# Nanobody swaps against a mycobacterial polyketide cyclase

The binder covers a patch of β-strands, an adjoining loop and a small piece of helix on a polyketide cyclase from an unclassified Mycobacterium. This surface mixes small hydrophobic side chains with aromatic and charged ones.

Target sequence: MTQIDEQRTIAAPPERVFDWLLNPENLTVSRWFRQAAWVDASGPGVGATREVRTFGFWVHEQITAYDAPRSCSYRVVDGFPPVHQNGTLTCSPSGGGTHVDWVSRYTIAARGGGKVLEVLTAPLMRLFVFRAILTGCAKALEKS

Starting nanobody (VHH): EVQLVESGGGLVQAGGSLRLSCVASGITIEDKTMAWYRQPPGNERDWVATIMISGTKYADSVKGRFTVSRDNAKNTLYLQMNSLEPEDTATYYCWDLFLKIWGQGTLVTVSS

In silico complex, binder last:
């Protein structure tokens, strides 16, 4: 099981940071993602599912725990290529802003090669997905 | 140009069944994530069902009664509505999730 931990303090209130990070359209600040949207209109909450698409691949993520504006947990319920992933996003007040702690765990279920792919992809995902999204959030909310 | 055209609405008695169609032009709907929404009189649009490449998802209020499907050869999305209740009365809309386009809607009226 590969774990990614990314943290960032963002100079904006937790409610705004949390809402921004939970809006799937904002995921496309990462060049890794092409499109993202909720597939149902129930809004964020337990059971809500979002579709995230990248260059011919796709993932469906379902919210498994939801405590706005403090935390949200999710898991991949289906996707291509198949991957087992879950994560937790936590927003805490910090000095007039928000400390974000984003933990993601994944296993690539590949015959004979999954662990190698996990090792090779982890730094890329950390940089191009998690850090990129947190940096995008800060840029959007901290203003100039 | 991309268009979605709904049809099949009408008046039906409670307990009855109705099948709605959404014919797409300008796009191929195979592998697209498509949805049905409904707008009850005087209310906001509510999500009904979504069909995705991986399967389908339903609002709790219609689960077990409604079935979404598609016919790729006819480029048509369907909503089969069974065991209709008066609360299902609404204008039903077809929706493309990522192009963010609506059809014109088809009215379903369920009477007691």
């Amino acid at each position: 099981m590969t774990q990614i931990d990314e943290q960032r303090t963002i100079a904006a209130p937790p409610e705004r940071v949390f809402d921004w990070l939970l809006n799937p359209e904002n995921l496309t600040v990462s060049r890794w993602f092409r499109q993202a949207a909720w597939v149902d209109a129930s809004g964020p909450g337990v059971g809500a599912t979002r579709e995230v698409r990248t260059f011919g691949f796709w993932v469906h993520e379902q919210i498994t725990a939801y405590d706005a504006p403090r935390s949200c947990s999710y898991r991949v319920v289906d996707g291509f290529p198949p991957v087992h992933q879950n994560g937790t996003l936590t927003c805490s007040p910090s000095g007039g802003g928000t400390h974000v702690d984003w933990v993601s765990r994944y296993t690539i279920a590949a015959r004979g090669g999954g662990k190698v792919l996990e090792v090779l992809t982890a730094p890329l995902m950390r940089l191009f997905v998690f850090r990129a999204i947190l940096t995008g959030c800060a840029k959007a909310l901290e203003k100039s | 140009e991309v268009q979605l055209v709904e049809s099949g609405g009408g008046l039906v008695q409670a307990g009855g069944s109705l099948r709605l169609s959404c014919v797409a032009s300008g796009i191929t709907i195979e592998d697209k994530t498509m949805a049905w929404y409904r707008q009850p009189p005087g209310n906001e649009r509510d999500w009904v069902a979504t069909i995705m490449i991986s399967g389908t998802k339903y609002a709790d209020s219609v689960k077990g009664r409604f079935t979404v499907s598609r016919d790729n050869a006819k480029n048509t999305l369907y909503l089969q509505m069974n065991s209709l209740e008066p609360e299902d009365t609404a204008t039903y809309y077809c929706w493309d999730l990522f192009l963010k386009i609506w059809g014109q809607g088809t009215l379903v009226t369920v009477s007691s």

Residues are numbered sequentially along each chain, without an antibody numbering scheme. All structures and binding changes here are computed, and none has been checked by measurement. Each round is compared with the parent sequence, meaning the best design up to that point.

## Round 1: Thr50Pro

Thr50Pro is flagged for a large predicted affinity loss. In the parent, Thr50 of CDR2 rests against target Val39 and hydrogen bonds to its backbone. The variant has no reliable modelled placement. Proline lacks the hydroxyl and constrains the binder's backbone, and either could matter.

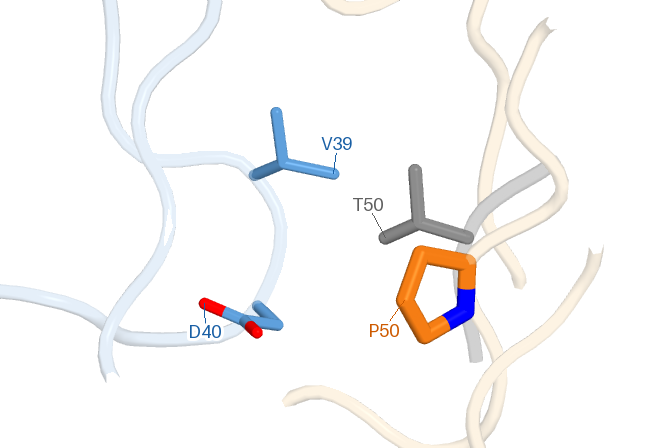
Thr50Pro beside target Val39 and Asp40, with the old side chain gray, the new one orange and target residues blue. Throughout, dashed lines are the polar contacts of just the one model drawn; some don't hold up in repeat predictions, and the text doesn't count them.

## Round 2: Thr33Arg and Ile53Tyr

The variant with Thr33Arg and Ile53Tyr behaves in prediction as a badly compromised binder. The parent's Thr33, in CDR1, hydrogen bonds to target Glu51, and its Ile53, in CDR2, leans on target Trp58. Both replacements are bulkier and may crowd the interface, but the variant's position is uncertain and neither swap can be blamed individually.

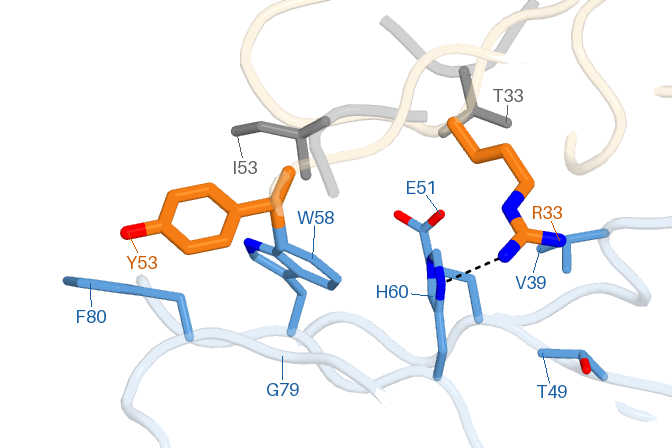
Thr33Arg and Ile53Tyr among target residues including Val39, Glu51, Trp58 and His60.

## Round 3: Thr50Ile

Carrying Thr50Ile, the binder is expected to hold the target far more weakly than the parent does. No dependable bound arrangement emerges. Isoleucine keeps threonine's branching but is larger and cannot hydrogen bond to the backbone of target Val39. Together with proline, this suggests that the hydroxyl matters.

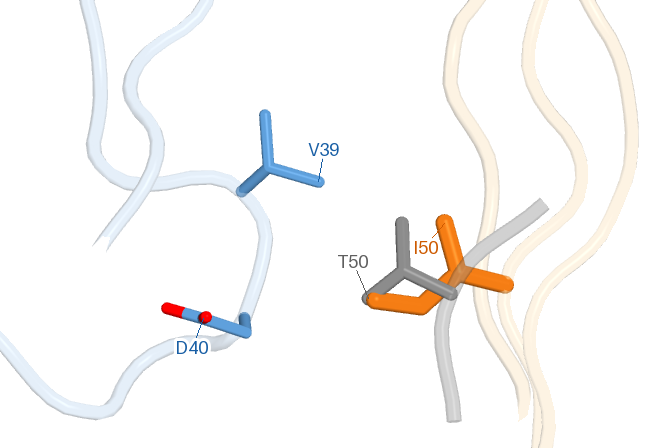
Thr50Ile next to target Val39 and Asp40.

## Round 4: Leu97Arg

The prediction for Leu97Arg is a major setback. The parent's Leu97, in CDR3, lies against target Ala37 and Val39, and the variant cannot be placed with confidence. A long, charged side chain probably suits this small nonpolar patch poorly.

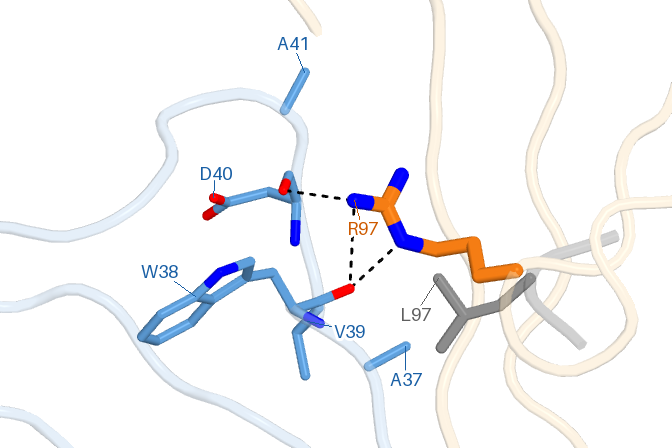
Leu97Arg along the target stretch from Ala37 to Ala41.

## Round 5: Met52Phe and Ser54His

Met52Phe with Ser54His is flagged for a steep predicted drop in affinity. In the parent's CDR2, Met52 touches target Val39 and His60, while Ser54 meets Trp58 and hydrogen bonds to His60. Two rigid rings may be hard to accommodate here, but the modelled complex is too uncertain to show which swap is responsible.

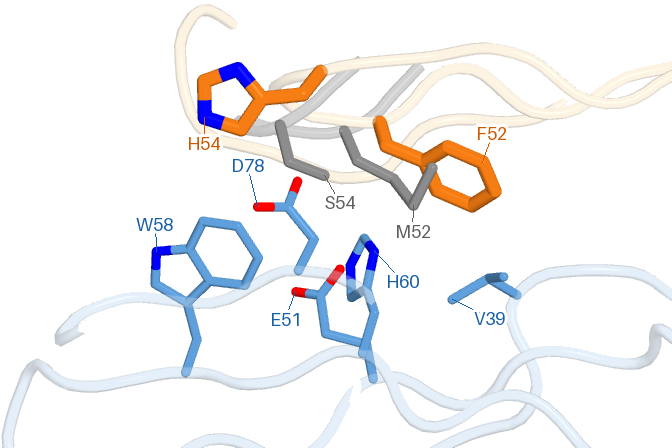
Met52Phe and Ser54His near target Val39, Glu51, Trp58, His60 and Asp78.

## Round 6: Phe98Ile

Variant Phe98Ile is modelled as a much poorer binder. The parent's Phe98, in CDR3, spreads across target Gln35, Ala36, Ala37 and Glu51. With isoleucine, no convincing placement is found, which suggests that hydrophobicity alone cannot replace the broad, flat ring.

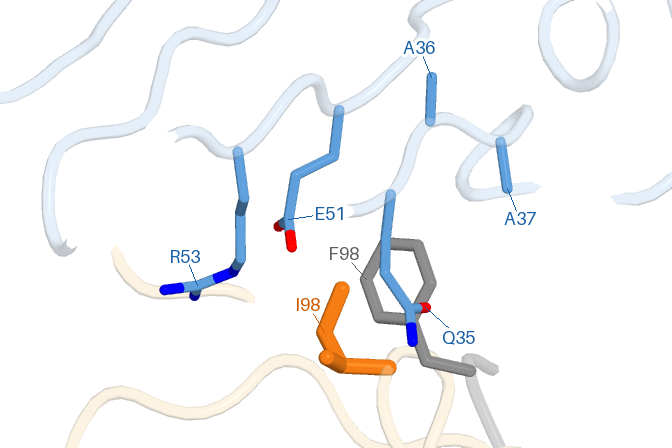
Phe98Ile facing target Gln35, Ala36, Ala37, Glu51 and Arg53.

## Round 7: Leu97Val

With Leu97Val, the predicted interaction is stronger than the parent's. Leucine sits against target Ala37 and Val39, whereas valine only grazes Ala37 and Trp38. The lighter contact does not itself explain the gain, though a compact side chain may let its neighbours settle better. Val97 enters the parent sequence.

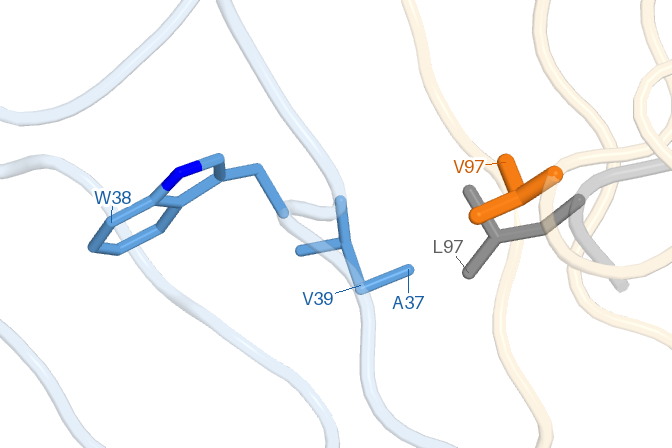
Leu97Val beside target Ala37, Trp38 and Val39.

## Round 8: Lys57Tyr

Lys57Tyr amounts to a severe predicted setback. The parent's Lys57, in CDR2, lies along target Asp40 and forms a salt bridge with it, while hydrogen bonding to Thr49 and the Gly47 backbone. The variant finds no trustworthy fit, probably because a neutral ring cannot replace an ammonium group that serves all these partners.

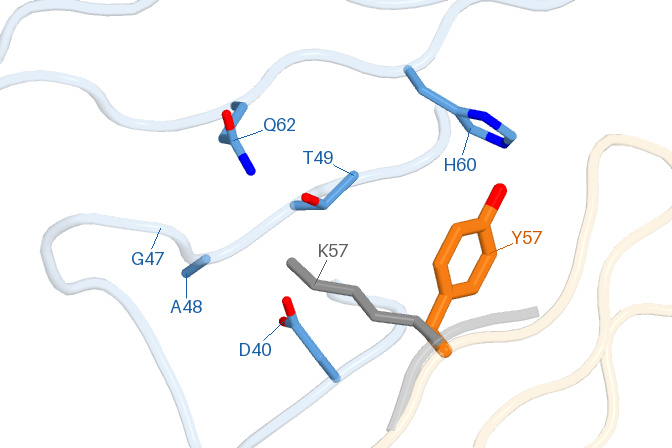
Lys57Tyr, with the variant laid onto the earlier design's pose, near target Asp40, Gly47 and Thr49.

## Round 9: Val97His

The flag on Val97His is a large computed affinity loss. Valine only brushes target Ala37 and Trp38, yet replacing it with histidine leaves the binder's placement unresolved. As with arginine, a larger polar group seems unwelcome here.

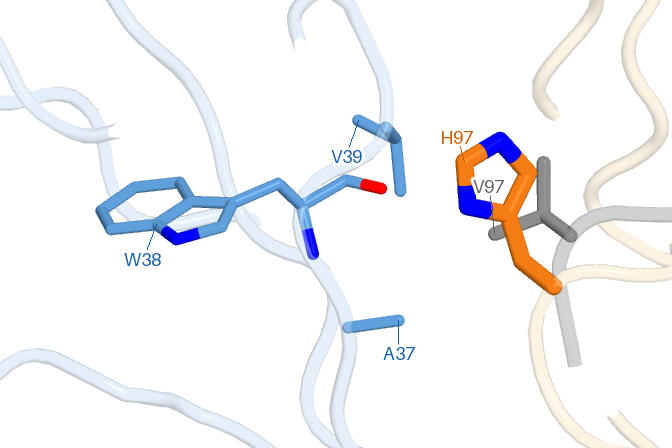
Val97His alongside target Ala37, Trp38 and Val39.

## Round 10: Met34Leu and Ile53Val

The variant with Met34Leu and Ile53Val is predicted to be an improved binder. Binder position 34, in CDR1, makes no lasting target contact with either side chain, and Val53 rests on target Trp58 as isoleucine does. These contacts do not explain the gain, and neither swap can take the credit alone. Both join the parent sequence.

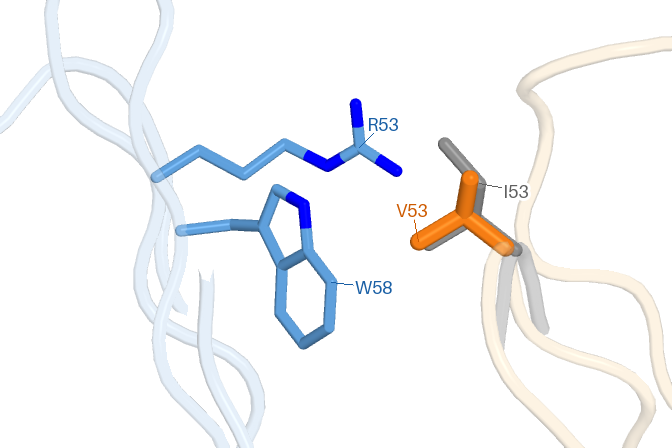
Ile53Val near target Arg53 and Trp58.

## Round 11: Ser54Arg

Carrying Ser54Arg, the binder forms a stronger modelled interaction than the parent. In this parent, Ser54 touches target Trp58 and hydrogen bonds to Asp78. Arginine keeps the Trp58 contact and makes a salt bridge with Asp78, and binder Thr33 gains a hydrogen bond to target Arg53. A flexible, positive side chain plausibly suits an acid beside an aromatic ring. Arg54 is carried forward.

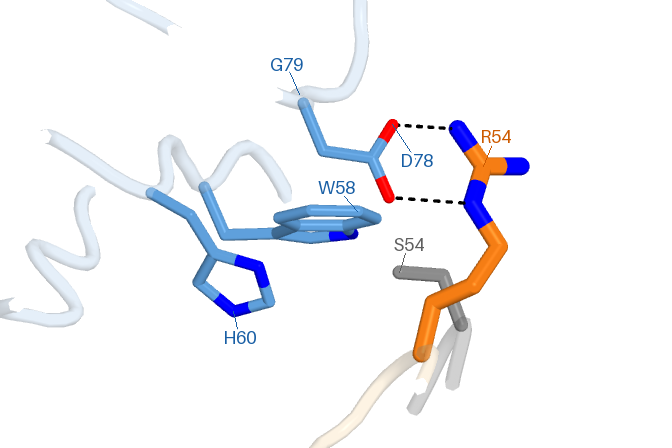
Ser54Arg with target Trp58, His60, Asp78 and Gly79.

## Round 12: Asp31Ser

Asp31Ser comes out as a large predicted setback. The parent's Asp31, in CDR1, hydrogen bonds to target Arg53 through its backbone, and the variant has no well-defined placement. Serine could make the same bond, so the contact does not explain the loss. Aspartate may help by attracting the arginine or by shaping the loop.

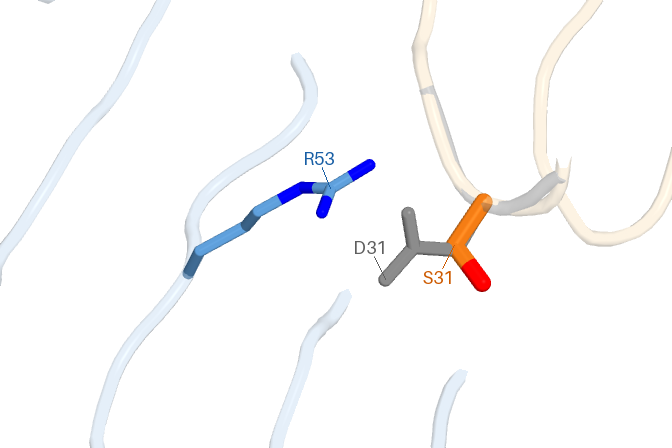
Asp31Ser, with the variant laid onto the earlier design's pose, beside target Arg53.

## Round 13: Val53Asp

Val53Asp is flagged for a sharp predicted fall in affinity. Valine lies on target Trp58, but aspartate keeps no stable contact with the target. Binder Asp31 and Thr33 also lose their hydrogen bonds to target Arg53. A carboxylate is probably a poor partner for the tryptophan, and the disturbance appears to reach CDR1.

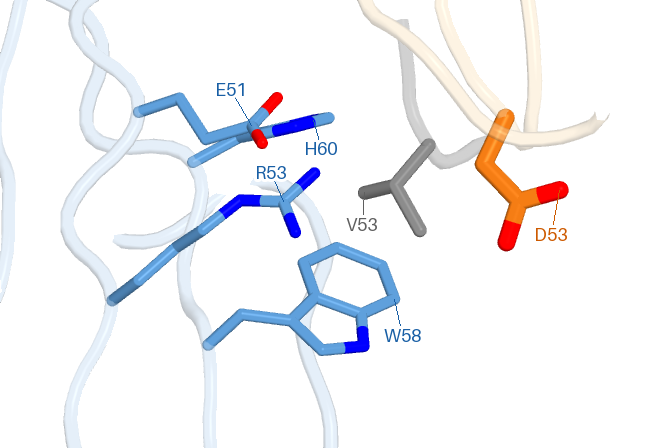
Val53Asp near target Glu51, Arg53, Trp58 and His60.

## Round 14: Met52Tyr

Variant Met52Tyr behaves in prediction as a weaker binder. Tyrosine keeps methionine's contact with target His60, trades Val39 for Trp58 and hydrogen bonds to Asp78. Binder Trp47 gains a hydrogen bond to the Val39 backbone, and binder Lys100 comes to rest against target Glu25.

However, binder Thr50 stops pressing against Val39, and hydrogen bonds disappear from binder Lys57 to the target Gly47 backbone and from binder Thr33 to target Arg53. The ring seems to shift the interface, costing more than its new contacts return.

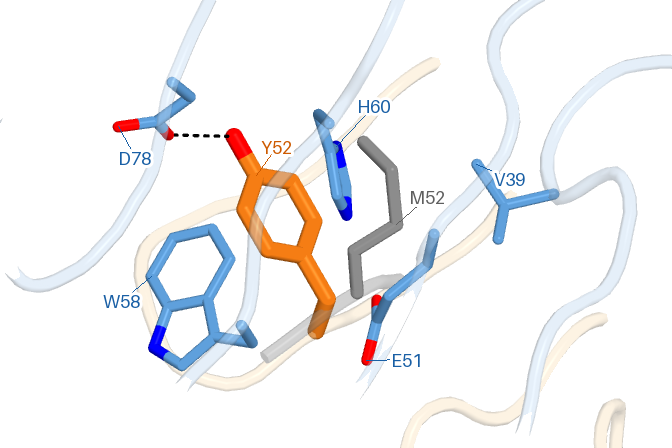
Met52Tyr among target Val39, Glu51, Trp58, His60 and Asp78.

## Round 15: Val53Lys

With Val53Lys, the expected interaction is far weaker than the parent's. Lysine still touches target Trp58, but binder Thr33 loses its hydrogen bond to target Arg53. Repulsion from that arginine may contribute. Since aspartate also fares badly, the simpler inference is that this position prefers a compact, uncharged side chain.

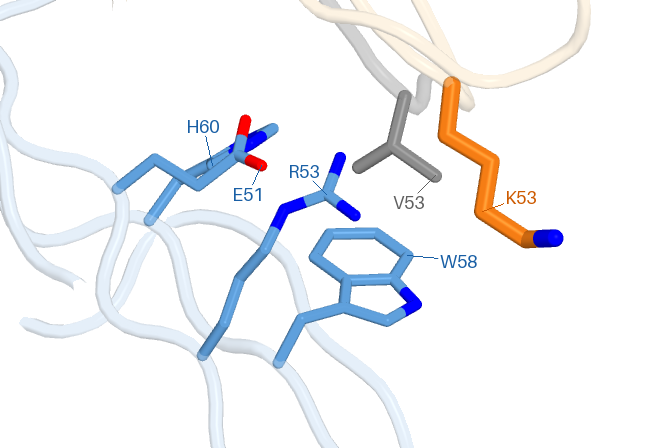
Val53Lys near target Glu51, Arg53, Trp58 and His60.

## Round 16: Phe98Ser

The computed result for Phe98Ser is a major setback. In this parent, the ring covers target Gln35, Ala36, Ala37, Glu51 and Arg53. Serine reaches only Gln35, which it touches and hydrogen bonds to. Binder Tyr37 gains contact with target Ala41, while binder Thr33 loses its bond to Arg53. As with isoleucine, the ring's wide coverage appears hard to replace.

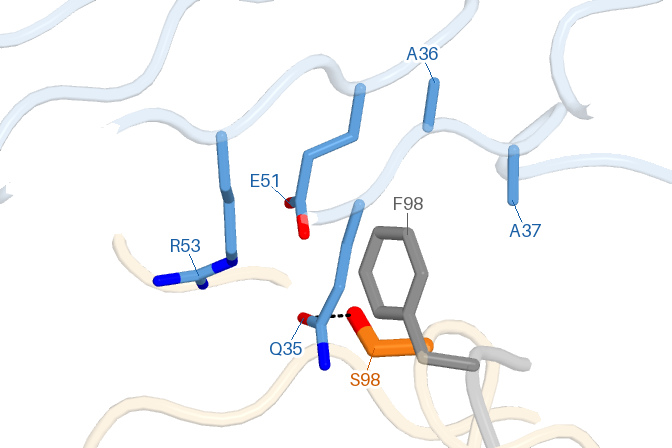
Phe98Ser facing target Gln35, Ala36, Ala37, Glu51 and Arg53.

## Round 17: Val97His

Val97His, now made on a parent containing Leu34, Val53 and Arg54, is flagged for a large predicted affinity loss. Where valine skims target Ala37 and Trp38, histidine hydrogen bonds to the Trp38 backbone and presses against Val39. Binder Thr33 loses its bond to target Arg53. The extra contact probably comes at the expense of the surrounding fit.

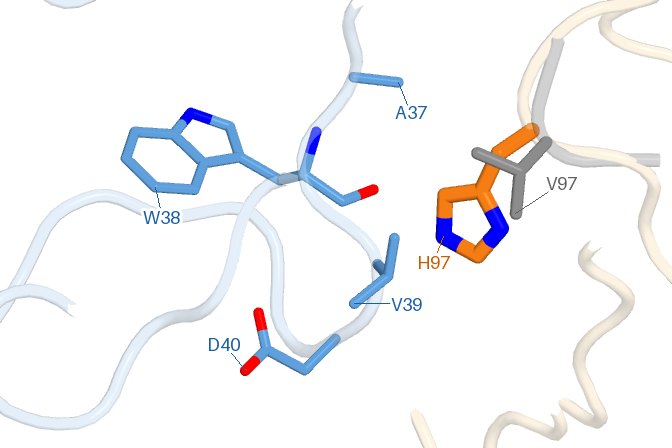
Val97His beside target Ala37, Trp38, Val39 and Asp40.

## Round 18: Thr33Leu

Variant Thr33Leu is predicted to bind about as well as the parent. Threonine touches target Val39 and hydrogen bonds to Glu51 and Arg53, whereas leucine gives up those bonds and rests against Val39 and Glu51. Binder Val53 gains a backbone hydrogen bond to Glu51, and binder Phe98 loses contact with that glutamate.

The changes seem to cancel, so Thr33 stays. They also suggest that losing its bond to Arg53 is not enough to explain the earlier setbacks.

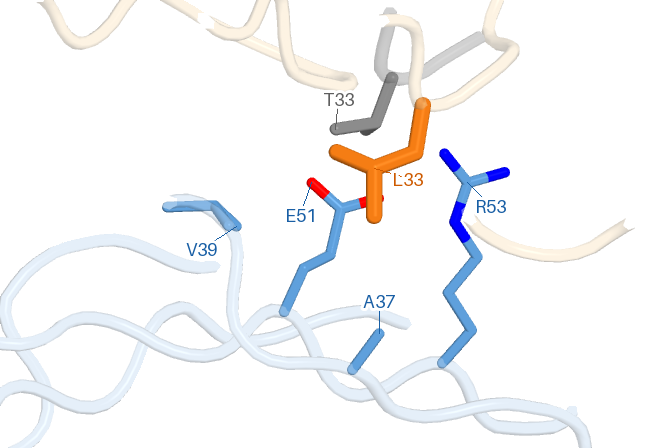
Thr33Leu with target Ala37, Val39, Glu51 and Arg53.

## The resulting design

The best design is the one from round 11, carrying Met34Leu, Ile53Val, Ser54Arg and Leu97Val. It is predicted to bind far better than the starting nanobody, and its interface is modelled with confidence.

Final sequence: EVQLVESGGGLVQAGGSLRLSCVASGITIEDKTLAWYRQPPGNERDWVATIMVRGTKYADSVKGRFTVSRDNAKNTLYLQMNSLEPEDTATYYCWDVFLKIWGQGTLVTVSS

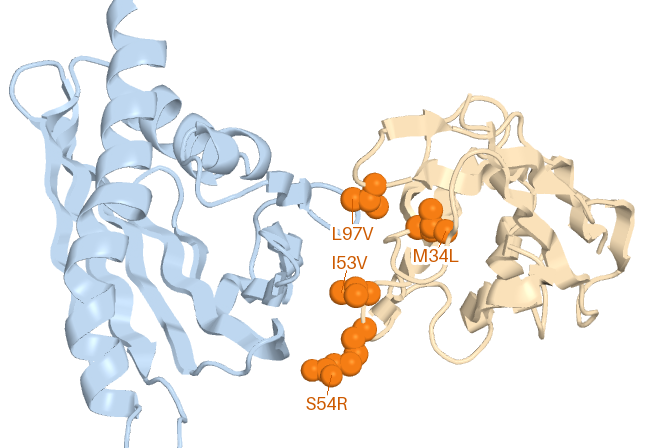
The whole final complex, with the target pale blue, the binder pale orange and side chains that differ from the start as orange spheres.

## What this target wants from a binder

The predictions favor close packing around target Val39. Binder Thr50 supplies a small side chain that hydrogen bonds to the target backbone, and Met52 a flexible hydrophobic one that also reaches His60. Binder position 33 accepts either threonine or leucine. Nearby, the broad ring of binder Phe98 covers the target from Gln35 to Ala37, along with Glu51 and Arg53.

They also favor positive charges opposite the target's acids: binder Lys57 at Asp40 and Arg54 at Asp78. Binder Asp31 is worth keeping near target Arg53. Binder Lys100 pairs with Glu25, and framework Trp47 lies on Asp40 and Ala41, although neither is varied here. Compact hydrophobic side chains do best at binder position 53, against target Trp58, and at position 97.

On these predictions, the things to avoid in the binder are charge at 53, large polar groups at 97, tyrosine at 52 and the loss of Thr50's hydroxyl, Lys57's charge or Phe98's ring. A new hydrogen bond is not enough to justify a swap if the surrounding fit suffers.